Substitutions in a nanobody directed at a Streptomyces primase/polymerase

The nanobody covers a helical face and the neighbouring strands and loops of its target, the N-terminal region of a bifunctional DNA primase/polymerase from Streptomyces. Every structure and effect reported here comes from computational prediction, not measurement.

Target sequence: MPPGSIEVRTVAAGGWWDAVRAPLDLGVQALWHLGDDSGAVIRDGFGGRLYWMVPPGSAAGWDMPLVRVLGRGSHVVVPPVHRVMGPGLCWQIPPTREREWTDPSRLRAALRTALLSEASRTA

Starting nanobody: EVQLVESGGGLVQAGESLRLSCAASGSISFYWLVGWYRQPPGKQREGVAAIFNGGITVYAESVKGRFAISKANAKNTVYLQMNSLRPEDTAVYYCKVRSAHGSYWGQGTQVTVSS

Co-folded model of the target and the binder:
């Protein structure tokens, strides 16, 4: 049995949090716009994705390209709490007692700004 | 915990170039963000350029094509090459690094661009 510190876990979304998934490139743009206001973020380095934790149901109805909301019925693979580096799955920003969720309005705005910036760069 | 010291600021004419350096007291390879911010006179601090983990770079729209961020991990140093400077680039420029444990800022270096 591997030690618990190296185990990843599959967690059902929709209980304590929903996840907002974005491609890594778009997601780091959003991180930049959020600055120090981001809550917990999972990085899937092999899949090239970032996942934000938000309050359950708070991102319902979001309709943004490349952004997917994972709520009830979805599962998210969560790294061990102290895995903050690595080529694969890790915490880009680990959860803390003071901040686990990202404010949904701030996250939506940051992702929209990142999407507009990507469109301008490719034009 | 880590200390950052900026250098390379000064007074220049519009159209000239400057190269800013940020020396870190420890390794910068562990930070998932290394970057530059600036505070223009009477305005809030704003992002200028950053390198995220995986090598992804971001730039403010106002500096794209004129500024270039780079880092030398072996020297624990972050650089900002600023070309074609404009009076609106006048600001105190700050170096920043961020990890899982928080953000660390330098004390800033003044850049003044005269018309």
């Amino acid at each position: 049995m591997p030690p618990g510190s190296i185990e990843v876990r599959t967690v059902a979304a929709g209980g304590w949090w929903d996840a907002v998934r974005a491609p890594l490139d778009l997601g780091v743009q959003a991180l930049w716009h959020l600055g120090d206001d981001s809550g917990a973020v999972i990085r899937d380095g092999f899949g090239g994705r970032l996942y934000w934790m938000v309050p359950p149901g708070s991102a319902a109805g979001w309709d943004m390209p490349l952004v997917r909301v994972l709520g009830r019925g979805s599962h998210v693979v969560v790294p061990p709490v102290h895995r903050v580096m690595g080529p694969g799955l890790c915490w880009q920003i680990p959860p803390t007692r003071e901040r686990e969720w990202t404010d949904p309005s701030r996250l939506r705005a940051a992702l929209r700004t990142a999407l507009l910036s990507e469109a301008s760069r490719t034009a | 915990e880590v200390q950052l010291v900026e250098s390379g600021g000064g007074l220049v004419q519009a159209g000239e170039s400057l190269r800013l350096s940020c020396a870190a007291s420890g390794s910068i390879s562990f930070y998932w963000l290394v970057g530059w911010y600036r505070q223009p006179p009477g305005k809030q601090r704003e992002g200028v350029a950053a390198i995220f983990n995986g090598g992804i770079t971001v730039y403010a729209e106002s500096v794209k094509g004129r500024f270039a961020i780079s880092k030398a991990n072996a020297k624990n140093t972050v650089y900002l090459q600023m070309n074609s400077l404009r009076p609106e680039d006048t600001a105190v420029y700050y170096c920043k690094v961020r990890s899982a444990h928080g953000s660390y800022w330098g004390q800033g270096t003044q850049v003044t661009v005269s018309s």

Residues are numbered sequentially along each chain, without an antibody numbering scheme. At the start, the binder's CDR2 lies against the target helix bearing Leu24, Val28, Leu31 and Trp32. CDR1 meets target Met85, Gln92 and Ile93, while CDR3 reaches the loop residues Gly35, Asp36, Val84 and Pro94. Both chains have a tryptophan at position 32. Each design is made from the current lead, initially the starting nanobody, and compared with it.

Design 1. Binder tryptophan 32 (CDR1) changes to aspartate and tyrosine 59 (CDR2) to proline. The tryptophan rests against target Gln92 and Ile93 and hydrogen-bonds to the Gln92 backbone; Tyr59 has no stable contact. The pair is predicted to be strongly affinity-reducing and is discarded. No reliable binding position emerges. Aspartate lacks the ring's nonpolar surface and its hydrogen-bond donor, although proline may also distort the backbone.

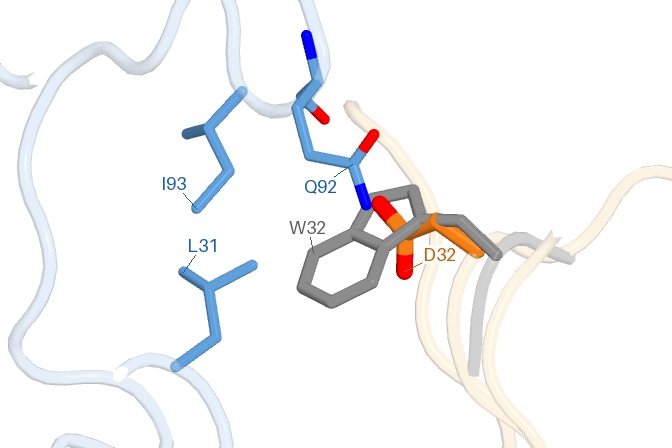
Tryptophan 32 to aspartate, overlaid on the earlier design's pose near target Leu31, Gln92 and Ile93, with the old side chain gray, the new one orange and target residues blue. Here and below, any dashes link polar atoms that lie close in one sampled model; the text follows the consensus of the predictions, so the two can differ.

Design 2. In CDR2, asparagine 53 changes to aspartate and isoleucine 56 to threonine. Asn53 hydrogen-bonds to target Gln92, and Ile56 lies against target Leu24 and Val28. Binding is expected to hold about level, so the current lead stays. Asp53 only grazes target Arg43, and Thr56 only grazes target Asp25 and Val28. The original contacts appear dispensable, or else small gains and losses cancel.

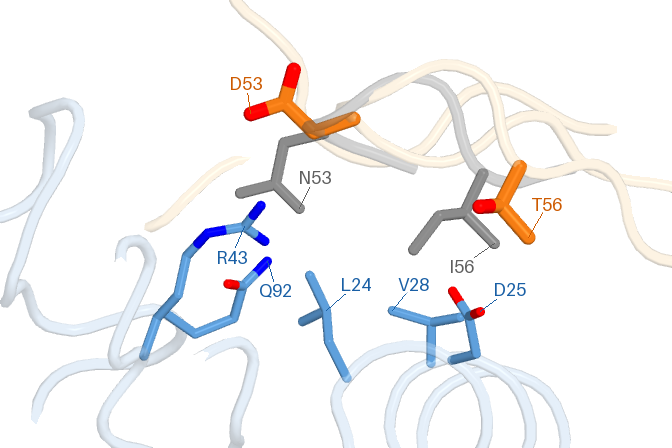
Isoleucine 56 to threonine and asparagine 53 to aspartate, with target Leu24, Asp25, Val28, Arg43 and Gln92.

Design 3. The substitutions are phenylalanine 30 to leucine (CDR1), asparagine 53 to aspartate and glycine 54 to asparagine (CDR2), and histidine 101 to tyrosine (CDR3). Phe30 touches target Met85 and Asn53 bonds to target Gln92; the others make no lasting contact. Predicted recognition of the target is better, and this becomes the current lead. Leu30 still meets Met85, Asp53 forms a salt bridge with target Arg43, Asn54 hydrogen-bonds to target Asp25, and Tyr101 lies against target Val84 and Pro94. Nearby, Phe52 leaves target Leu31, and Ile56 shifts from Leu24 to Asp25. The added contacts plausibly help together, but Asp53 brought no net gain in design 2 and cannot be credited alone.

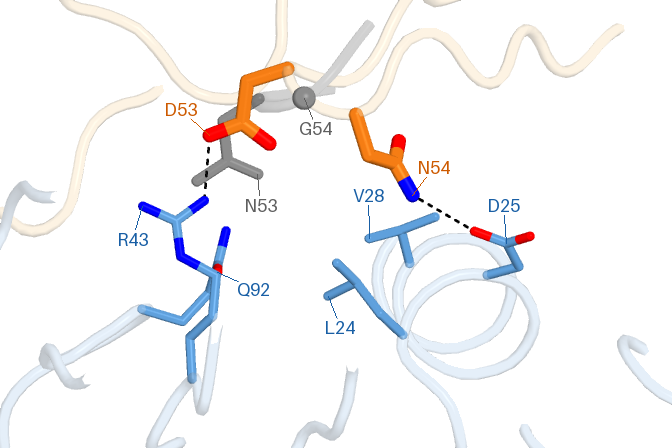
Asparagine 53 to aspartate and glycine 54 to asparagine, with target Leu24, Asp25, Val28, Arg43 and Gln92.

Design 4. Binder tryptophan 32 changes to glutamine and valine 58 (CDR2) to tyrosine. The tryptophan contacts target Leu31, Gln92 and Ile93, and Val58 rests on target Trp32. The combination is predicted to reduce affinity sharply and is dropped. The complex has no dependable geometry. Glutamine can donate a hydrogen bond but probably cannot replace a broad aromatic ring, and Tyr58 may crowd the helix.

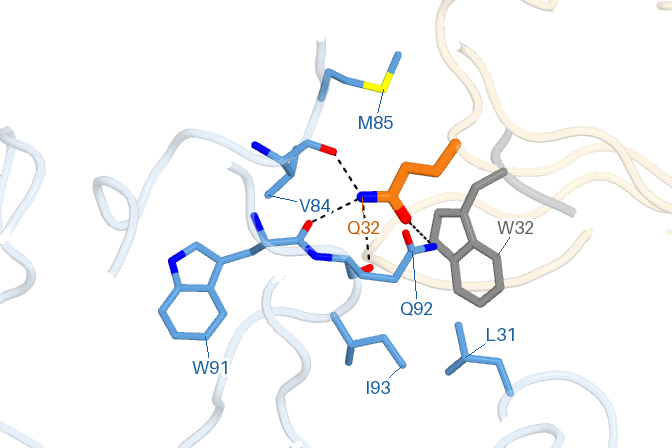
Tryptophan 32 to glutamine, with target Leu31, Trp91, Gln92 and Ile93.

Design 5. Valine 34 (CDR1) changes to leucine and isoleucine 56 to valine. Val34 has no regular target contact, while Ile56 touches target Asp25 and Val28. Binding is expected to rise, and both substitutions enter the current lead. Val56 keeps those partners and adds target Gln29, so the shorter branched side chain may sit more snugly on the helix. Leu34 stays off the interface but could contribute indirectly.

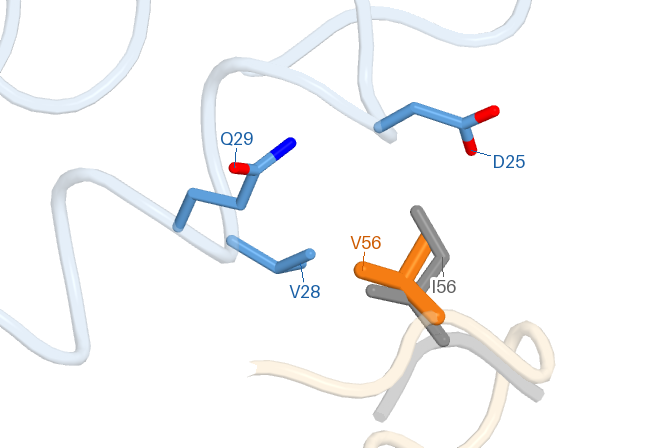
Isoleucine 56 to valine, with target Asp25, Val28 and Gln29.

Design 6. In CDR2, phenylalanine 52 changes to valine and valine 58 to glycine. Phe52 sits against target Val28 and Trp32, and Val58 against target Gln29 and Trp32. Predicted recognition is much poorer, and the current lead stands. The binder cannot be placed with confidence. Both substitutions remove nonpolar bulk, probably leaving the target's tryptophan poorly covered.

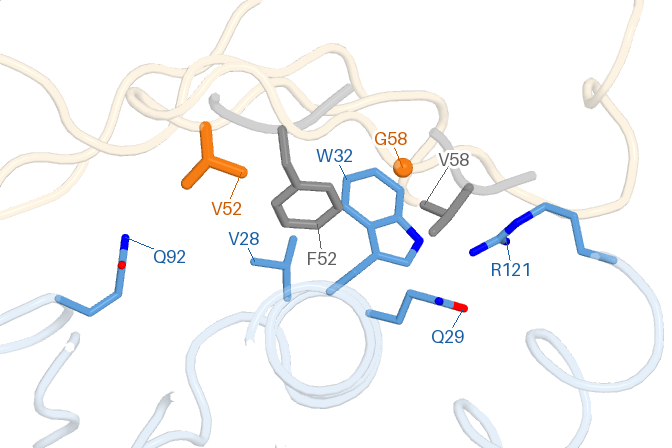
Phenylalanine 52 to valine and valine 58 to glycine, with target Val28, Gln29 and Trp32.

Design 7. Phenylalanine 52, which contacts target Val28 and Trp32, changes to histidine. Serine 103 (CDR3), which hydrogen-bonds to target Asp36, changes to asparagine. The pair is predicted to be strongly affinity-reducing and is not kept. Asn103 preserves the hydrogen bond, while His52 retains Val28 but loses Trp32. The smaller, more polar ring is the likelier cause, though neither substitution is tested alone.

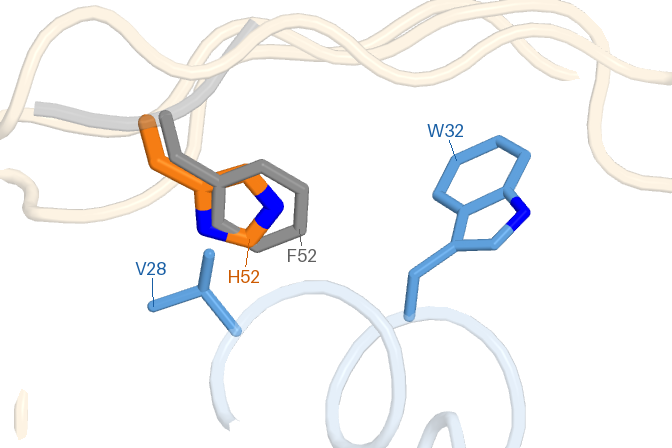
Phenylalanine 52 to histidine, with target Val28 and Trp32.

Design 8. Threonine 57 (CDR2), which has no stable contact, changes to aspartate. Alanine 100 (CDR3), which lies against target Val84 and Pro94, changes to valine. Binding is expected to fall steeply, so the current lead remains. Asp57 finds no partner and Val100 keeps the alanine's neighbours. Binder Tyr101 loses target Val84, while Asn54 gains target Val28. Extra bulk at position 100 may displace the loop, but these shifts do not clearly explain so large a drop.

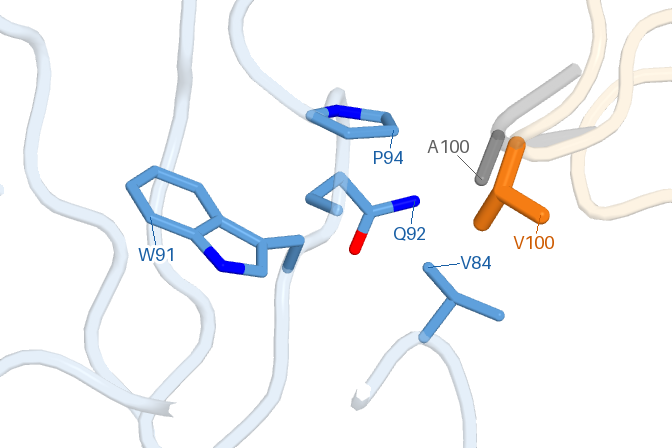
Alanine 100 to valine, with target Val84, Trp91, Gln92 and Pro94.

Design 9. The substitutions are phenylalanine 52 to aspartate, valine 56 to leucine, arginine 98 (CDR3) to histidine and tyrosine 101 to isoleucine. Phe52 and Val56 cover the target helix, and Tyr101 touches target Val84. Arg98 hydrogen-bonds to the backbone of target Gly35 and forms a salt bridge with target Asp36. Predicted recognition is far poorer, and the variant is set aside. No trustworthy arrangement is found. A charge against the nonpolar helix face and the loss of arginine's reach are both plausible causes.

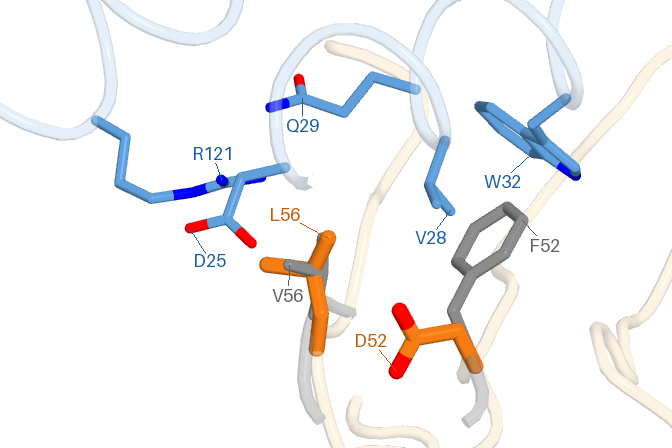
Valine 56 to leucine and phenylalanine 52 to aspartate, with target Asp25, Val28, Gln29 and Trp32.

Design 10. Tyrosine 59 and arginine 98 both change to aspartate. Tyr59 only brushes target Trp32, whereas Arg98 engages target Gly35 and Asp36. The predicted effect is a large loss of affinity, and neither is retained. Asp59 remains marginal, Asp98 has no lasting partner, and binder Asn54 loses contact with target Leu24. Aspartate cannot donate the backbone hydrogen bond and brings negative charge toward Asp36, which probably accounts for much of the loss.

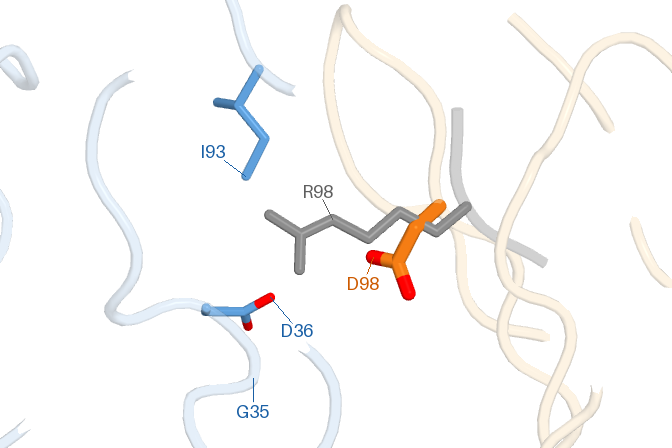
Arginine 98 to aspartate, with target Gly35, Asp36 and Ile93.

Design 11. Leucine 33 (CDR1) changes to glutamate and threonine 57 to leucine. Leu33 makes slight contact with target Trp32, and Thr57 has no stable partner. Binding is expected to rise, making this the current lead. Glu33 remains peripheral, and Leu57 just reaches target Thr122. The contacts do not explain the gain. Binder Arg98 even loses its salt bridge with target Asp36 while keeping its bond to Gly35, suggesting that the bridge is not essential.

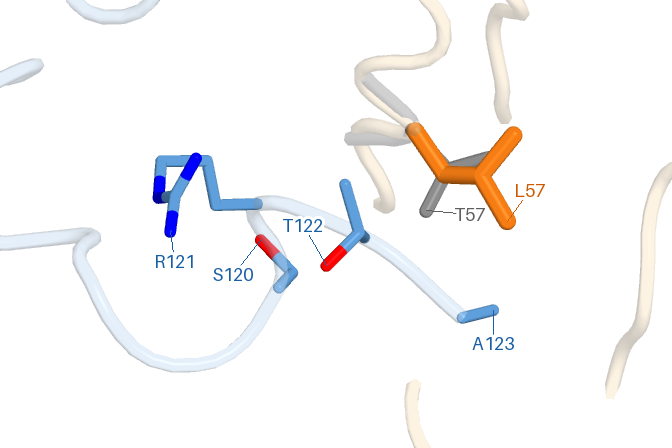
Threonine 57 to leucine, with target Ser120, Arg121, Thr122 and Ala123.

Design 12. Alanine 50 (CDR2), phenylalanine 52, valine 58 and serine 103 all change to tyrosine. The first three contact target Trp32, Phe52 also meets target Val28, and Ser103 now only skims target Asp36. Predicted recognition is much poorer, leaving the current lead in place. Tyr50 and Tyr52 hydrogen-bond to the Val28 backbone, and Tyr103 to Asp36. However, positions 52 and 58 lose target Trp32, binder Val56 loses Val28, and Asn54 loses its bond to target Asp25. The added bulk seems to disrupt a close fit that new hydrogen bonds cannot replace.

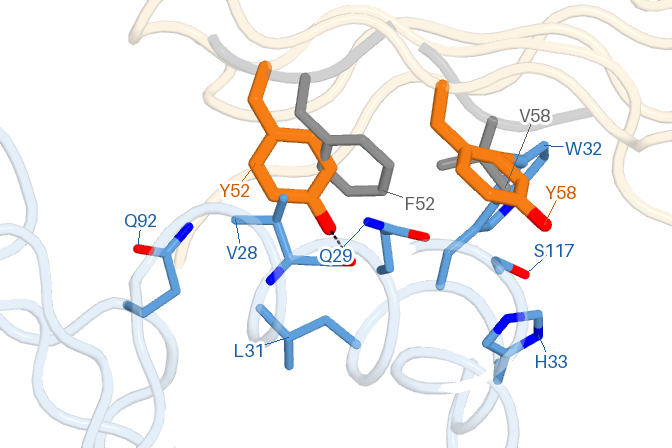
Phenylalanine 52 and valine 58 to tyrosine, with target Val28, Gln29, Leu31 and Trp32.

Design 13. The substitutions are leucine 30 to glutamine, phenylalanine 52 to asparagine, valine 56 to isoleucine and tyrosine 59 to arginine. Leu30 and Tyr59 lightly touch target Met85 and Trp32, respectively; Phe52 and Val56 lie on the helix. The set is predicted to be strongly affinity-reducing and is discarded. Positions 30 and 59 stay marginal. Asn52 loses target Trp32, Ile56 loses target Gln29, and Asn54 no longer bonds to target Asp25. Since earlier leads tolerate Ile56, the missing phenyl ring is the stronger suspect.

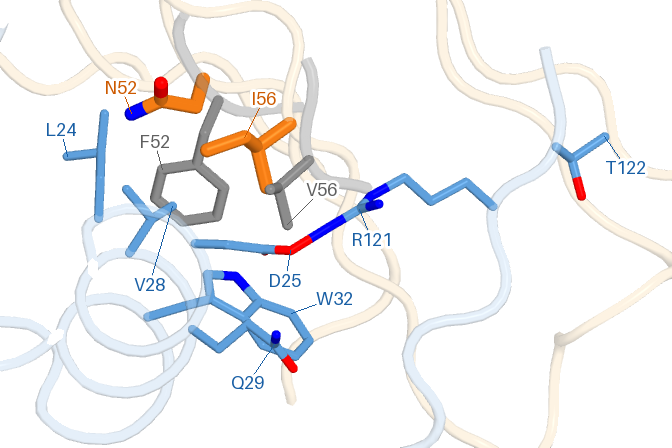
Valine 56 to isoleucine and phenylalanine 52 to asparagine, with target Asp25, Val28, Gln29 and Trp32.

Design 14. Phenylalanine 52 changes to valine and valine 56 to aspartate. Both originals touch target Val28, with Phe52 also reaching Trp32 and Val56 reaching Asp25 and Gln29. Binding is expected to fall sharply, and the current lead is unchanged. Val52 keeps only Val28, and Asp56 sits close to the like-charged Asp25. Lost packing and repulsion probably outweigh a new hydrogen bond from binder Asp53 to target Gln92.

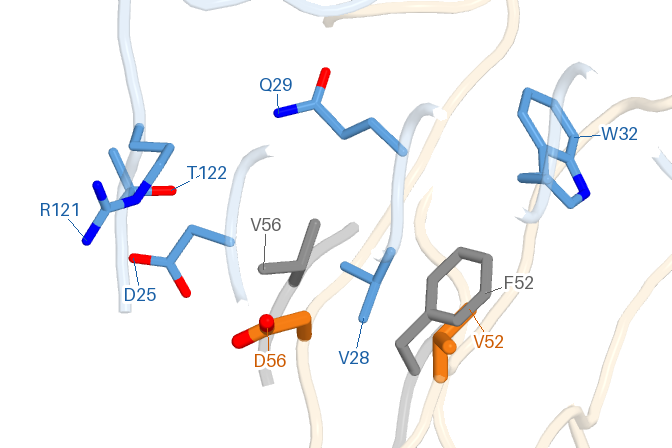
Valine 56 to aspartate and phenylalanine 52 to valine, with target Asp25, Val28, Gln29 and Trp32.

Design 15. Phenylalanine 52 changes to isoleucine, valine 56 to alanine, arginine 98 to leucine and serine 99 (CDR3) to threonine. Phe52 and Val56 contact the target helix, Arg98 bonds to target Gly35, and Ser99 has no regular partner. Predicted recognition is far poorer, and none is carried forward. The binder's position becomes uncertain. Smaller side chains probably cover the helix less well, and leucine cannot supply arginine's hydrogen bond.

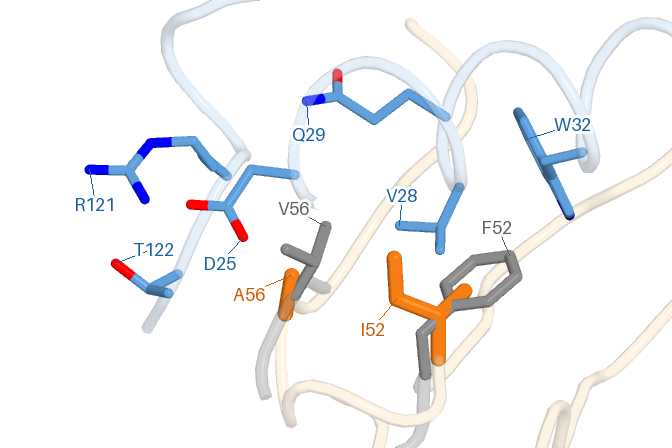
Valine 56 to alanine and phenylalanine 52 to isoleucine, overlaid on the earlier design's pose near target Asp25, Val28, Gln29 and Trp32.

Design 16. In CDR3, arginine 98 changes to histidine and alanine 100 to leucine. Arg98 bonds to the backbone of target Gly35, and Ala100 fits against target Val84 and Pro94. The pair is predicted to reduce affinity greatly and is dropped. No well-defined complex results. Histidine may be too short to reach Gly35, and leucine too large for the alanine's site.

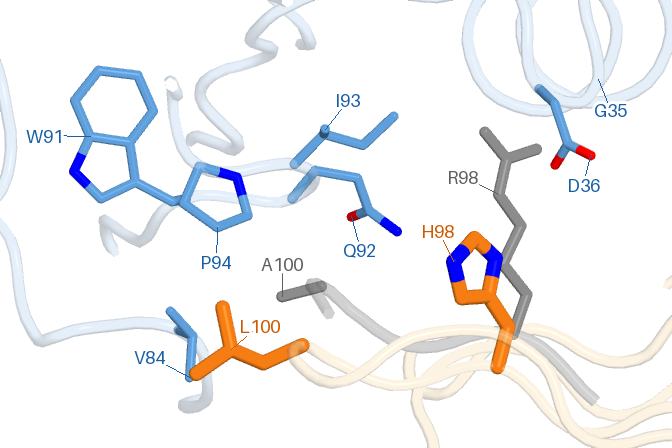
Alanine 100 to leucine and arginine 98 to histidine, with target Gly35, Asp36, Val84 and Pro94.

Design 17. Glycine 55 (CDR2) changes to leucine and serine 103 to histidine. The originals only graze target Thr122 and Asp36, respectively. Binding is expected to fall markedly, so the current lead stays. His103 contacts and hydrogen-bonds to Asp36, and binder Asp53 gains a bond to target Gln92. Leu55 finds no partner, however, and neighbouring Asn54 loses target Leu24 and Asp25. Glycine may permit a CDR2 turn that leucine disfavors.

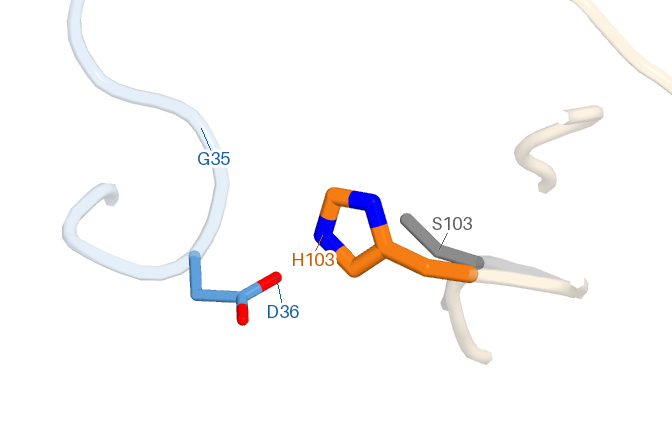
Serine 103 to histidine, with target Gly35 and Asp36.

Design 18. Valine 58, which rests on target Trp32, changes to arginine. Serine 103, at the edge of target Asp36, changes to asparagine. Predicted recognition is much poorer, and the variant is not kept. Arg58 touches target Gln29 and Trp32, and Asn103 hydrogen-bonds to Asp36, so the contacts give no evident reason. A long, charged side chain may suit position 58 poorly, but Asn103, also present in design 7, could share the responsibility.

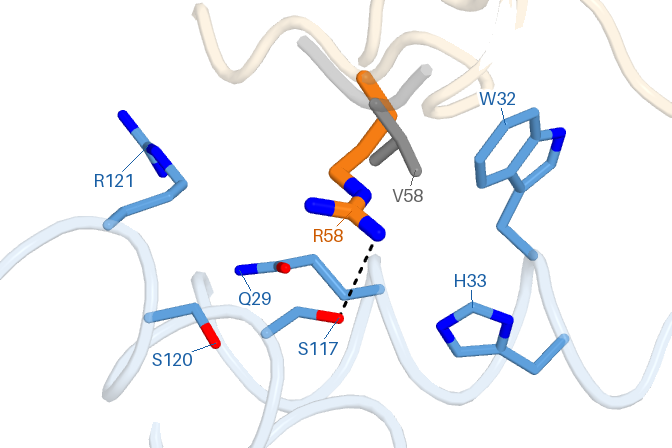
Valine 58 to arginine, with target Gln29, Trp32, His33 and Arg121.

Design 11 is the best overall, with a confidently modelled interface and much better predicted binding than the starting nanobody. It carries Leu30, Asp53, Asn54 and Tyr101 from design 3, Leu34 and Val56 from design 5, and its own Glu33 and Leu57.

Final sequence: EVQLVESGGGLVQAGESLRLSCAASGSISLYWELGWYRQPPGKQREGVAAIFDNGVLVYAESVKGRFAISKANAKNTVYLQMNSLRPEDTAVYYCKVRSAYGSYWGQGTQVTVSS

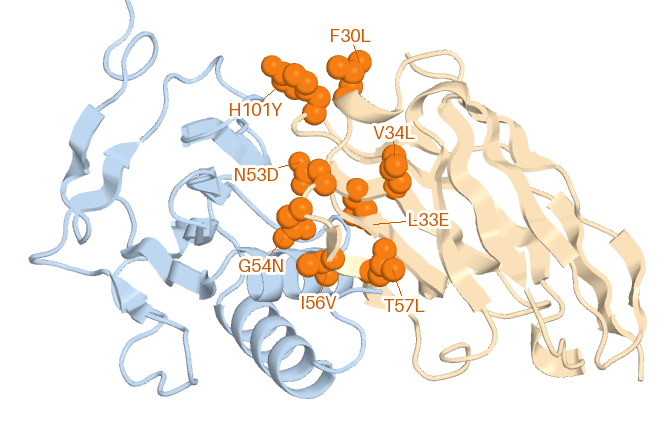
The whole final complex, with the target pale blue, the binder pale orange and the side chains that differ from the start as orange spheres.

Because substitutions always come in groups, the preferences at single positions are inferences. The predictions favor a close nonpolar fit over target Val28 and Trp32, supplied by binder Phe52 with compact Ala50, Val56 and Val58 around it. They also favor the large ring of binder Trp32 against target Leu31, Gln92 and Ile93. Around this core, the preferred polar contacts are binder Asp53 with target Arg43, Asn54 with target Asp25, and the long donor Arg98 with the target's Gly35 backbone. At target Val84 and Pro94, the best-ranked design keeps a small Ala100, with Tyr101 alongside on Val84.

The predictions disfavor every tested design that replaces binder Trp32, Phe52, Val58 or Arg98, even with tyrosine at position 52. They also argue against added bulk at positions 55 and 100 and negative charge at position 56 beside target Asp25. Larger residues at position 103 can hydrogen-bond to target Asp36, yet none appears in an improved design. Preserving the fit over the helix is favored over adding hydrogen bonds at its expense.